# Fitting a helical minibinder to a bacterial glycosyl transferase

The starting design is a 92-residue minibinder with two helices, set against a bacterial glycosyl transferase family 28 C-terminal domain-containing protein.

Target: MILVTLGTQDQKFYRLLDCIEKSKIKDEIIVQAGGSSDYVSKKMKILKFINYDEMNKLIDEADLIITHGGTGSILTPLKKGKKVIAMARLEKYGEHINNHQKEIVSLFKKEGYILELDDNTNLDDLIKEAKTFKVRKYVSNTDNFISELKKLIDN

Starting design: EERRRRRREEKRRLKKELAEAEQELDRLLNARDLFNIRMRAAREDLDDDDDDEEEELEEKSEKFRKTSMAKRLRVVLKIVSLVAQIRAVRRQ

Backbone model:
């Protein structure tokens, strides 16, 4: 299963969805589309919103994450050892108020954490590359603390 | 019956606040992790004999660490408080 996250921003990000729609992906594709949830697709299951707990379950189940350039959207799956392809939202397409996401995606790519999808790359080629891509691990020790607190509530 | 309804509403409100606090902590941890990656990348670009730039990076790193730790601590304490309040409602 491939999980796609566009964030909850109101600006449309159809450019990424078009890349996925035109791709040769045969896997089940689940999309948190936010402001782009009106997109009609033959191959994607498009959801406007996915709550925090459901999102974590989907990330755990995913074989590949395709996302925008949101810091959390990239880091959360990386911390779980997931492979990430990211396309930065760009100001020139009205996808964001600035190009901050490009700075983020460029940094993570430069440091060997992710693959970048942009206007000059092909998604099917990136997916093929991702099969052999060795994710540079970034480890955080704080997730266990939150999990232990949740157990106290449920008991 | 009115007492049971008030308890359910209070518990629902507290769980919503807890979820919001957890999301805020996650945002703060992501910001810290991004900052750390930026600092490592900047150090990797320095020449061996550029001590002034290395000192400037360390000062930025220390300033960020102090501010970031204070924010994270406040949110952690809020989470602990919310957990305790939810447990108290369950016992009553």
């Amino acid at each position: 299963m491939i999980l796609v996250t566009l964030g909850t921003q109101d600006q449309k990000f159809y450019r990424l969805l078009d890349c996925i729609e035109k791709s040769k992906i045969k896997d089940e594709i689940i999309v948190q589309a936010g402001g782009s949830s009106d997109y009609v697709s033959k191959k994607m299951k498009i959801l406007k919103f996915i709550n925090y707990d459901e999102m974590n379950k989907l990330i755990d189940e995913a074989d590949l994450i395709i996302t925008h350039g949101g810091t959390g959207s990239i880091l959360t799956p990386l911390k779980k050892g997931k492979k990430v392809i990211a396309m930065a939202r760009l100001e020139k397409y009205g996808e964001h108020i600035n190009n901050h996401q490009k700075e983020i995606v460029s940094l993570f790519k430069k440091e060997g954490y992710i693959l970048e999808l942009d206007d000059n790359t092909n998604l099917d080629d990136l997916i093929k590359e991702a099969k052999t891509f060795k994710v540079r691990k970034y480890v955080s020790n704080t997730d266990n603390f939150i999990s232990e607190l949740k157990k106290l509530i449920d008991n | 019956e009115e007492r049971r309804r008030r308890r359910r509403e209070e518990k629902r409100r507290l769980k919503k606040e807890l979820a919001e606090a957890e999301q805020e902590l996650d945002r703060l941890l992501n910001a810290r992790d991004l900052f750390n990656i930026r600092m490592r990348a900047a150090r990797e670009d320095l020449d061996d004999d550029d001590d002034d730039e290395e000192e400037e990076l360390e000062e930025k790193s220390e300033k960020f660490r102090k501010t970031s730790m204070a924010k994270r601590l406040r949110v952690v304490l809020k989470i602990v408080s919310l957990v305790a309040q939810i447990r108290a409602v369950r016992r009553q």

Binder helix 1 runs along the target's C-terminal helix, then crosses a patch formed by target L75, L107, F108, Y113 and Y138. Helix 2 lies against target F145, L149 and I153. All structures here are computed rather than measured, so every effect on binding is a prediction.

Each trial makes several swaps in the parent sequence, the best design so far, and is compared with it. Swaps always refer to binder residues.

## The central patch and its rim

Is L34I+R87K predicted to make the binder less effective?

Result: Yes, less effective. Binder L34 rests on target T71 and F108, while R87 only grazes target L152. The variant has no reliable placement on the target. Isoleucine branches nearer the backbone than leucine and may fit poorly, though R87K could contribute.

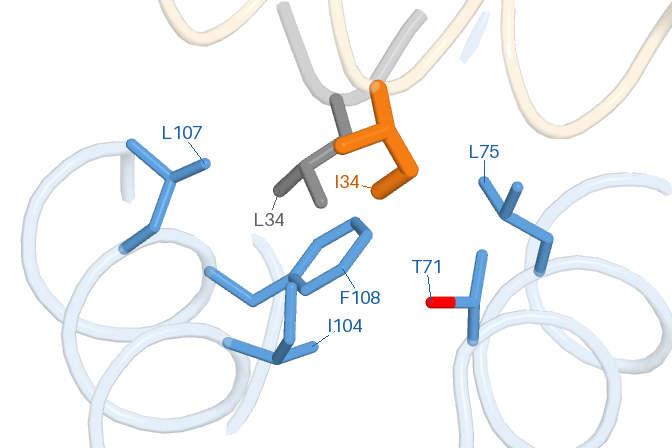
L34I near target T71 and F108, with the old side chain gray, the new one orange and target residues blue. These views use one predicted model apiece and draw its polar contacts as dashes; some don't hold up in repeat predictions, and the text doesn't count them.

Would N30Y+A41S+I79T be expected to help or hurt the interaction?

Result: Hurt, badly. In the parent, N30 touches target L75 and hydrogen-bonds to target K79, A41 meets target E111, and I79 meets target L149. No convincing complex forms in the model. Tyrosine may crowd its site, or threonine may offer too little nonpolar surface.

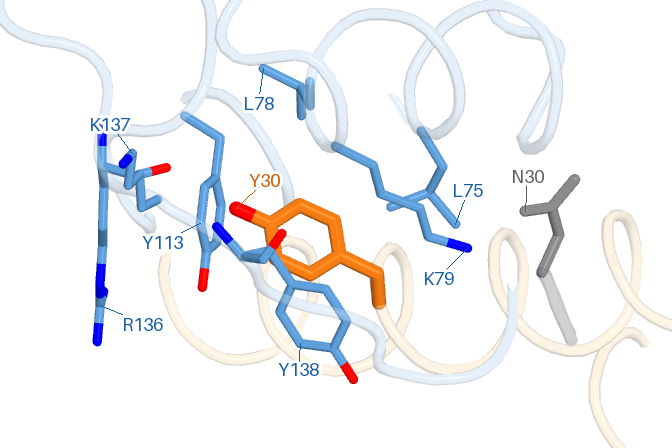
N30Y, overlaid on the parent's pose, near target L75 and K79.

Should L29F+L34A bind less or more avidly than the parent sequence?

Result: Much less avidly, by prediction. The original leucines cover target T142, T71 and F108, and the variant's position is uncertain. Alanine probably leaves a gap at 34, but the swaps are not tested separately.

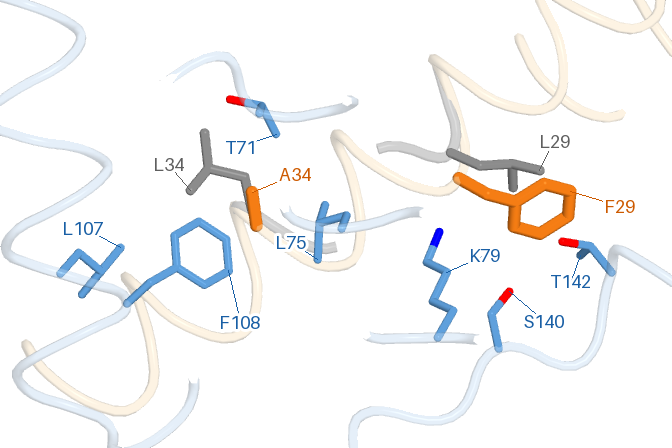
L34A and L29F, overlaid on the parent's pose, near target T71, F108 and T142.

Does A19H+D26Q+A41S make the modelled binder less effective?

Result: No, more effective. Serine keeps alanine's contact with target E111 and adds hydrogen bonds to target K110 and E111, a plausible benefit of a small hydroxyl at a charged rim. H19 finds no lasting partner, and Q26 only brushes target I146. Elsewhere, binder L34 gains contact with target I104, while L25 loses its packing and R90 a hydrogen bond. All three swaps enter the parent sequence.

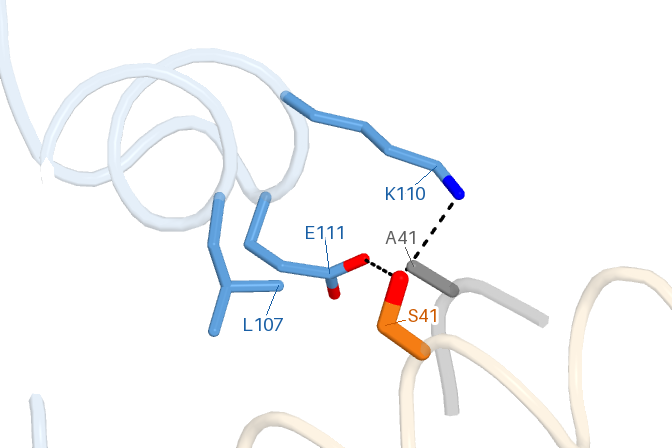
A41S beside target L107, K110 and E111.

Would N30A+D45E+V83N help or hurt predicted binding?

Result: Hurt, severely. The swaps alter N30 against target L75, D45's salt bridge to target K110, and V83 against target I153. The model cannot place the variant with confidence. Polar asparagine seems ill suited to facing isoleucine, but any of the three could be responsible.

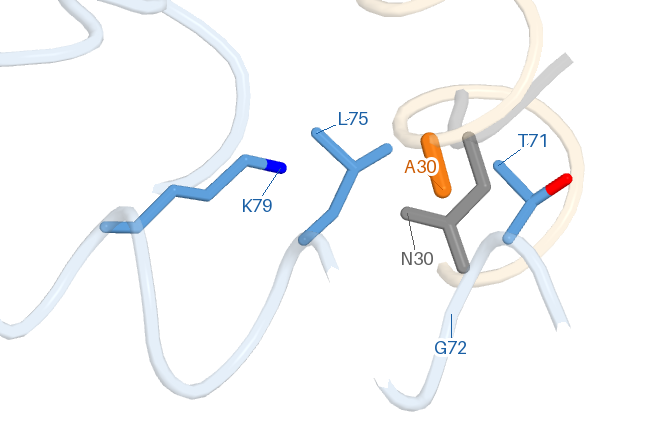
N30A, overlaid on the parent's pose, near target L75 and K79.

Is R38K+E44I expected to bind less or more avidly?

Result: Less avidly. K38 lies on target L107 just as arginine does. I44 removes a like-charge pairing with target E111 but gains no stable contact, and binder L34 loses target I104. These small changes do not clearly explain the decline.

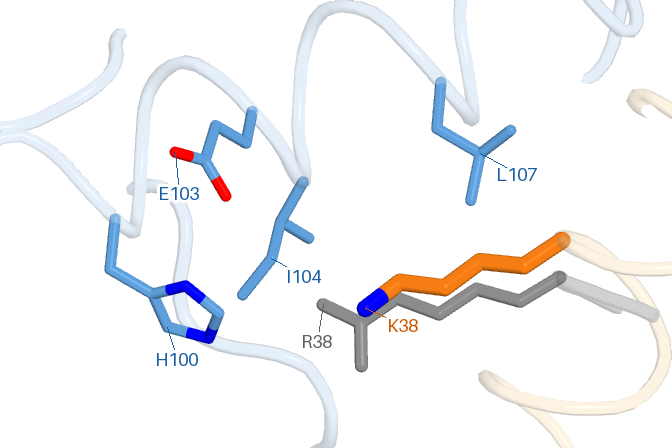
R38K beside target I104 and L107.

Does N30L+D33W+R38H weaken the binder in the model?

Result: Yes, greatly, and no dependable pose remains. The parent's D33 forms a salt bridge with target K79 and hydrogen bonds with target Y138 and S140, a network bulky, uncharged tryptophan is unlikely to replace. The other swaps also disturb residues touching target L75 and L107.

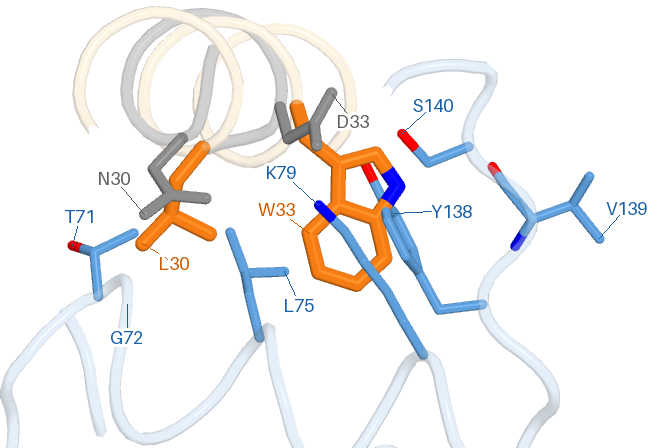
D33W and N30L, overlaid on the parent's pose, near target L75, K79, Y138 and S140.

## Along the target's C-terminal helix

Would E1S+L29Y+R87Q be predicted to help or hurt?

Result: Neither, really. Y29 keeps leucine's contact with target T142 but not I146, Q87 gives up target N155, and position 1 stays off the interface. Binder R32 gains a hydrogen bond to target S140 as L34 loses target I104, so gains may offset losses. The parent sequence stays.

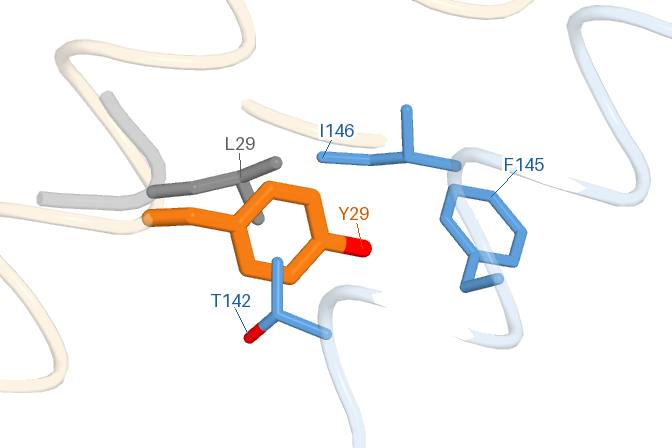
L29Y beside target T142, F145 and I146.

Should the modelled L29I+R32E+R38K variant bind less or more avidly?

Result: About equally avidly, so it is not kept. I29 and K38 preserve the old contacts, and E32 trades a hydrogen bond to target T142 for packing. Binder L25 regains target I146 and E44 pairs with target R136, but D33 nears the like-charged target D143. This tolerance of R38K suggests E44I as the costlier swap in their earlier pairing.

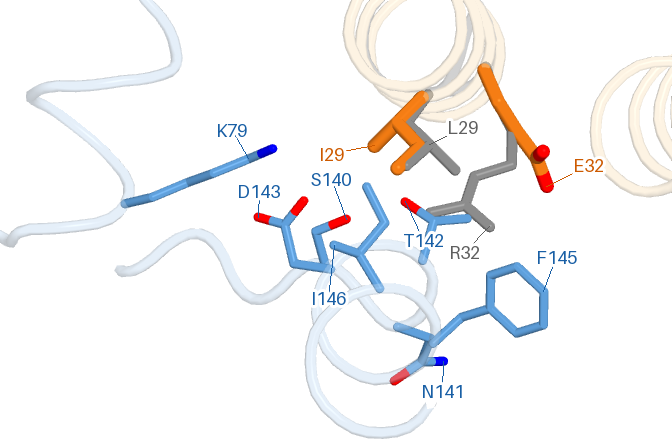
L29I and R32E near target T142, D143 and I146.

Is E22Y+Q26W+I79M expected to make the binder less effective?

Result: No, about equally effective, and the parent is unchanged. Three glancing contacts become fuller ones: Y22 on target K150, W26 on target T142 and I146, and M79 on target L149 and I153. Binder L25 also reaches target I146. The contacts do not explain why this extra packing brings no gain.

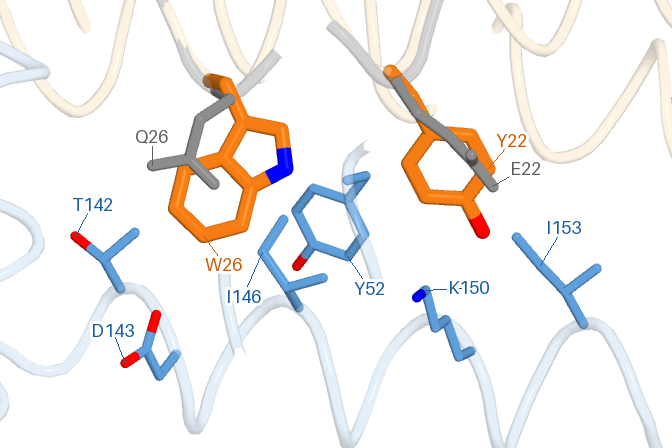
Q26W and E22Y near target T142, I146 and K150.

Would L18A+L29F help or hurt the computed interaction?

Result: Help, and both swaps are carried forward. F29 retains target T142 and I146 and adds F145, placing one aromatic ring against another. A18 touches target I153, where leucine has no steady contact. The smaller side chain may let the helix settle closer, since binder H19 now reaches target I153 and D154, and E22 reaches target I146. The earlier L29F+L34A decline now points toward L34A.

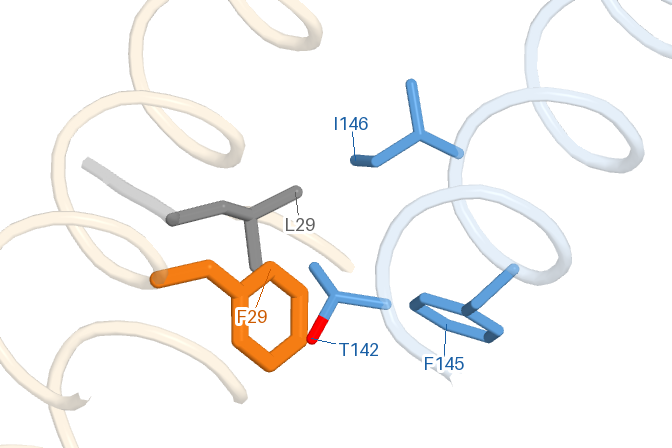
L29F beside target T142, F145 and I146.

## The nonpolar pocket and its charged neighbours

Is I37A+E44R predicted to bind less or more avidly than the parent sequence?

Result: Far less avidly. I37 nestles among target L107, F108, Y113 and Y138, whereas alanine only skims the first two. The binder shifts, and its E22 loses a salt bridge to target K150. R44 turns repulsion with target E111 into a salt bridge, apparently too little to repay the emptied pocket.

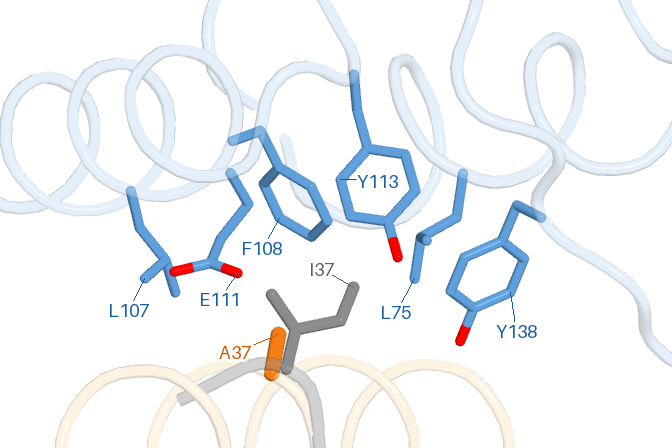
I37A among target L107, F108, Y113 and Y138.

Does L34Q+I37V+R90K render the modelled binder less effective?

Result: Yes, far less, with no trustworthy pose. Glutamine brings a polar group to the site by target F108, and valine shrinks the pocket-filling side chain. Both plausibly weaken the nonpolar core, although R90's hydrogen bond to the backbone of target N155 is also at stake.

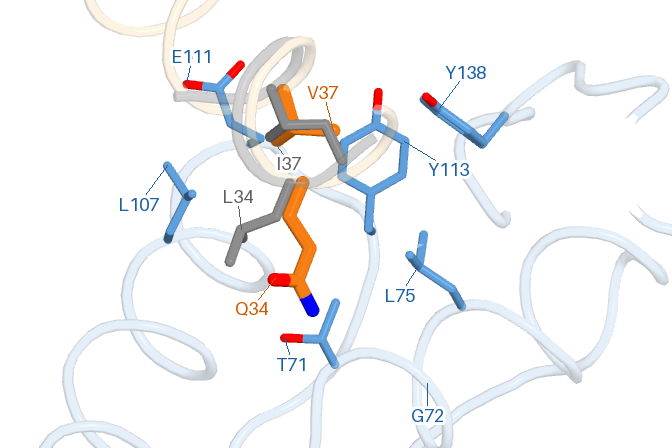
I37V and L34Q, overlaid on the parent's pose, near target T71, L107, Y113 and Y138.

Would K15Q+N30V+I37L be expected to help or hurt?

Result: Hurt, by a wide margin. L37 exchanges target Y138 for E111, and V30 leaves target L75 for T71 and G72. Q15 gains a backbone hydrogen bond and packing at target I153, but binder E22 loses its salt bridge and S41 its packing on target E111. Shape, and not just nonpolar character, may matter at 30 and 37.

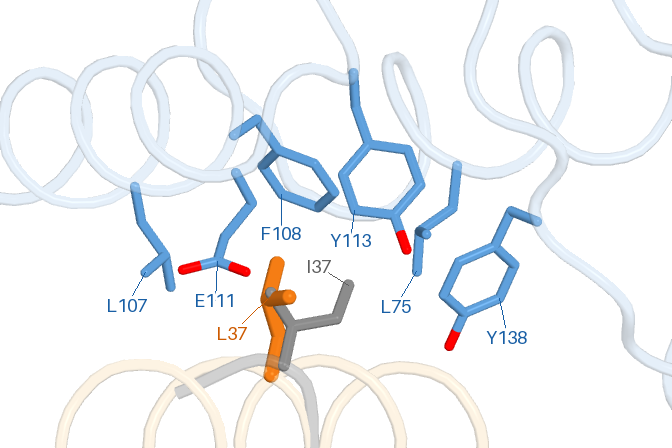
I37L among target L107, F108, E111, Y113 and Y138.

Should F29L+S41R+R87P bind less or more avidly in the model?

Result: Much less avidly, and its placement is unresolved. The swaps remove the ring touching target F145 and the hydroxyl bonding to target K110 and E111. R87 scarcely meets the target, but proline could disrupt helix 2.

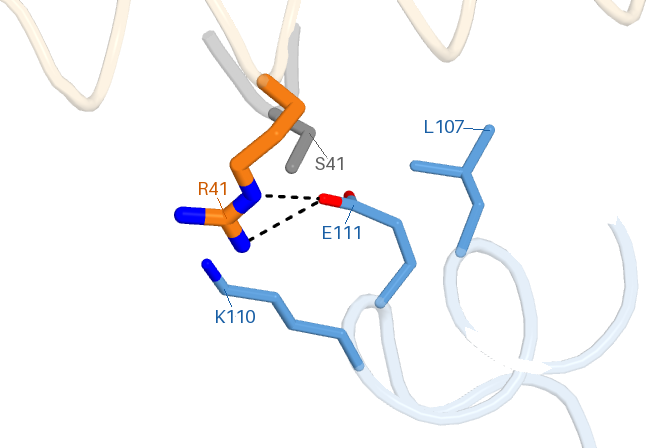
S41R, overlaid on the parent's pose, near target K110 and E111.

## Around target I153

Is K15R+A18N+R87I predicted to make the binder less effective?

Result: Yes, far less, and the model finds no secure pose. Binder K15 and R87 only brush the target's last few residues, while A18 sits against target I153. A larger, polar asparagine may be unwelcome there, though the trial does not isolate it.

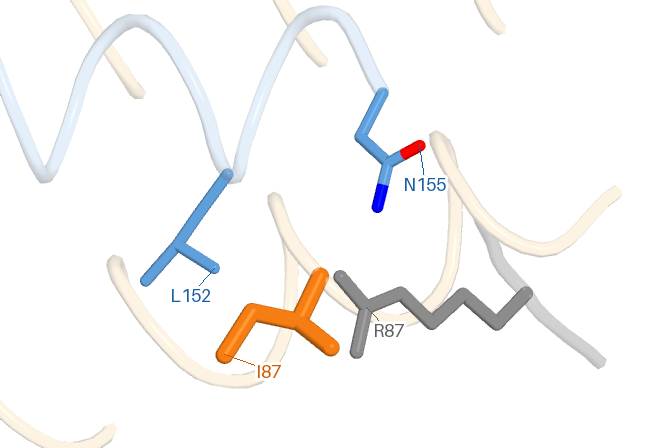
R87I, overlaid on the parent's pose, near target L152 and N155.

Would E22L+D48G+L73A help or hurt predicted binding?

Result: Help, and all three swaps are kept. L22 gives up glutamate's salt bridge to target K150 but still touches that residue and I146, and adds target L149 and I153. Binder H19 gains packing on target K150, and Q26 on target I146. Leucine's fit to this nonpolar stripe is the likeliest cause. Positions 48 and 73 make no lasting target contact, but could act indirectly.

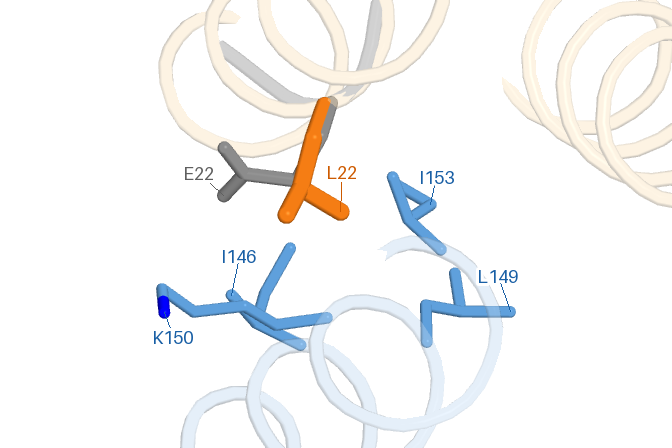
L22, from the E22L swap, against target I146, L149, K150 and I153.

## What the target wants

The best design carries L18A+A19H+E22L+D26Q+L29F+A41S+D48G+L73A. It is predicted to bind far better than the start, with a confidently modelled interface.

Final design: EERRRRRREEKRRLKKEAHEALQELQRLFNARDLFNIRMRSAREDLDGDDDDEEEELEEKSEKFRKTSMAKRARVVLKIVSLVAQIRAVRRQ

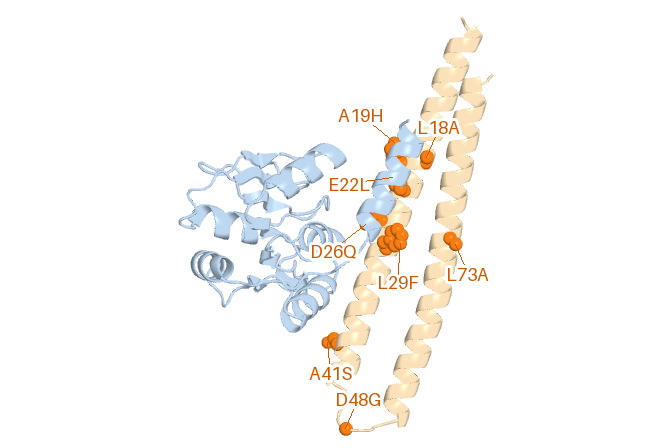
The final complex, with the target pale blue, the binder pale orange and side chains that differ from the start as orange spheres.

The predictions favor two nonpolar anchoring regions. In the central patch, binder L34 meets target T71 and F108, and I37 fills the neighbouring pocket. Along the target's C-terminal helix, they favor small A18, aliphatic L22 and aromatic F29, supported by L25, V76, I79 and V83.

Around these, they favor keeping binder N30 against target L75, D33 paired with target K79 and Y138, and D45 paired with target K110. Small, polar S41 suits target K110 and E111, and H19 reaches target D154.

They disfavor shrinking or reshaping 34 and 37, replacing N30, and putting polar side chains at 18, 79 or 83. Added bulk is no guarantee of a gain. Because the swaps come in groups, each preference remains an inference.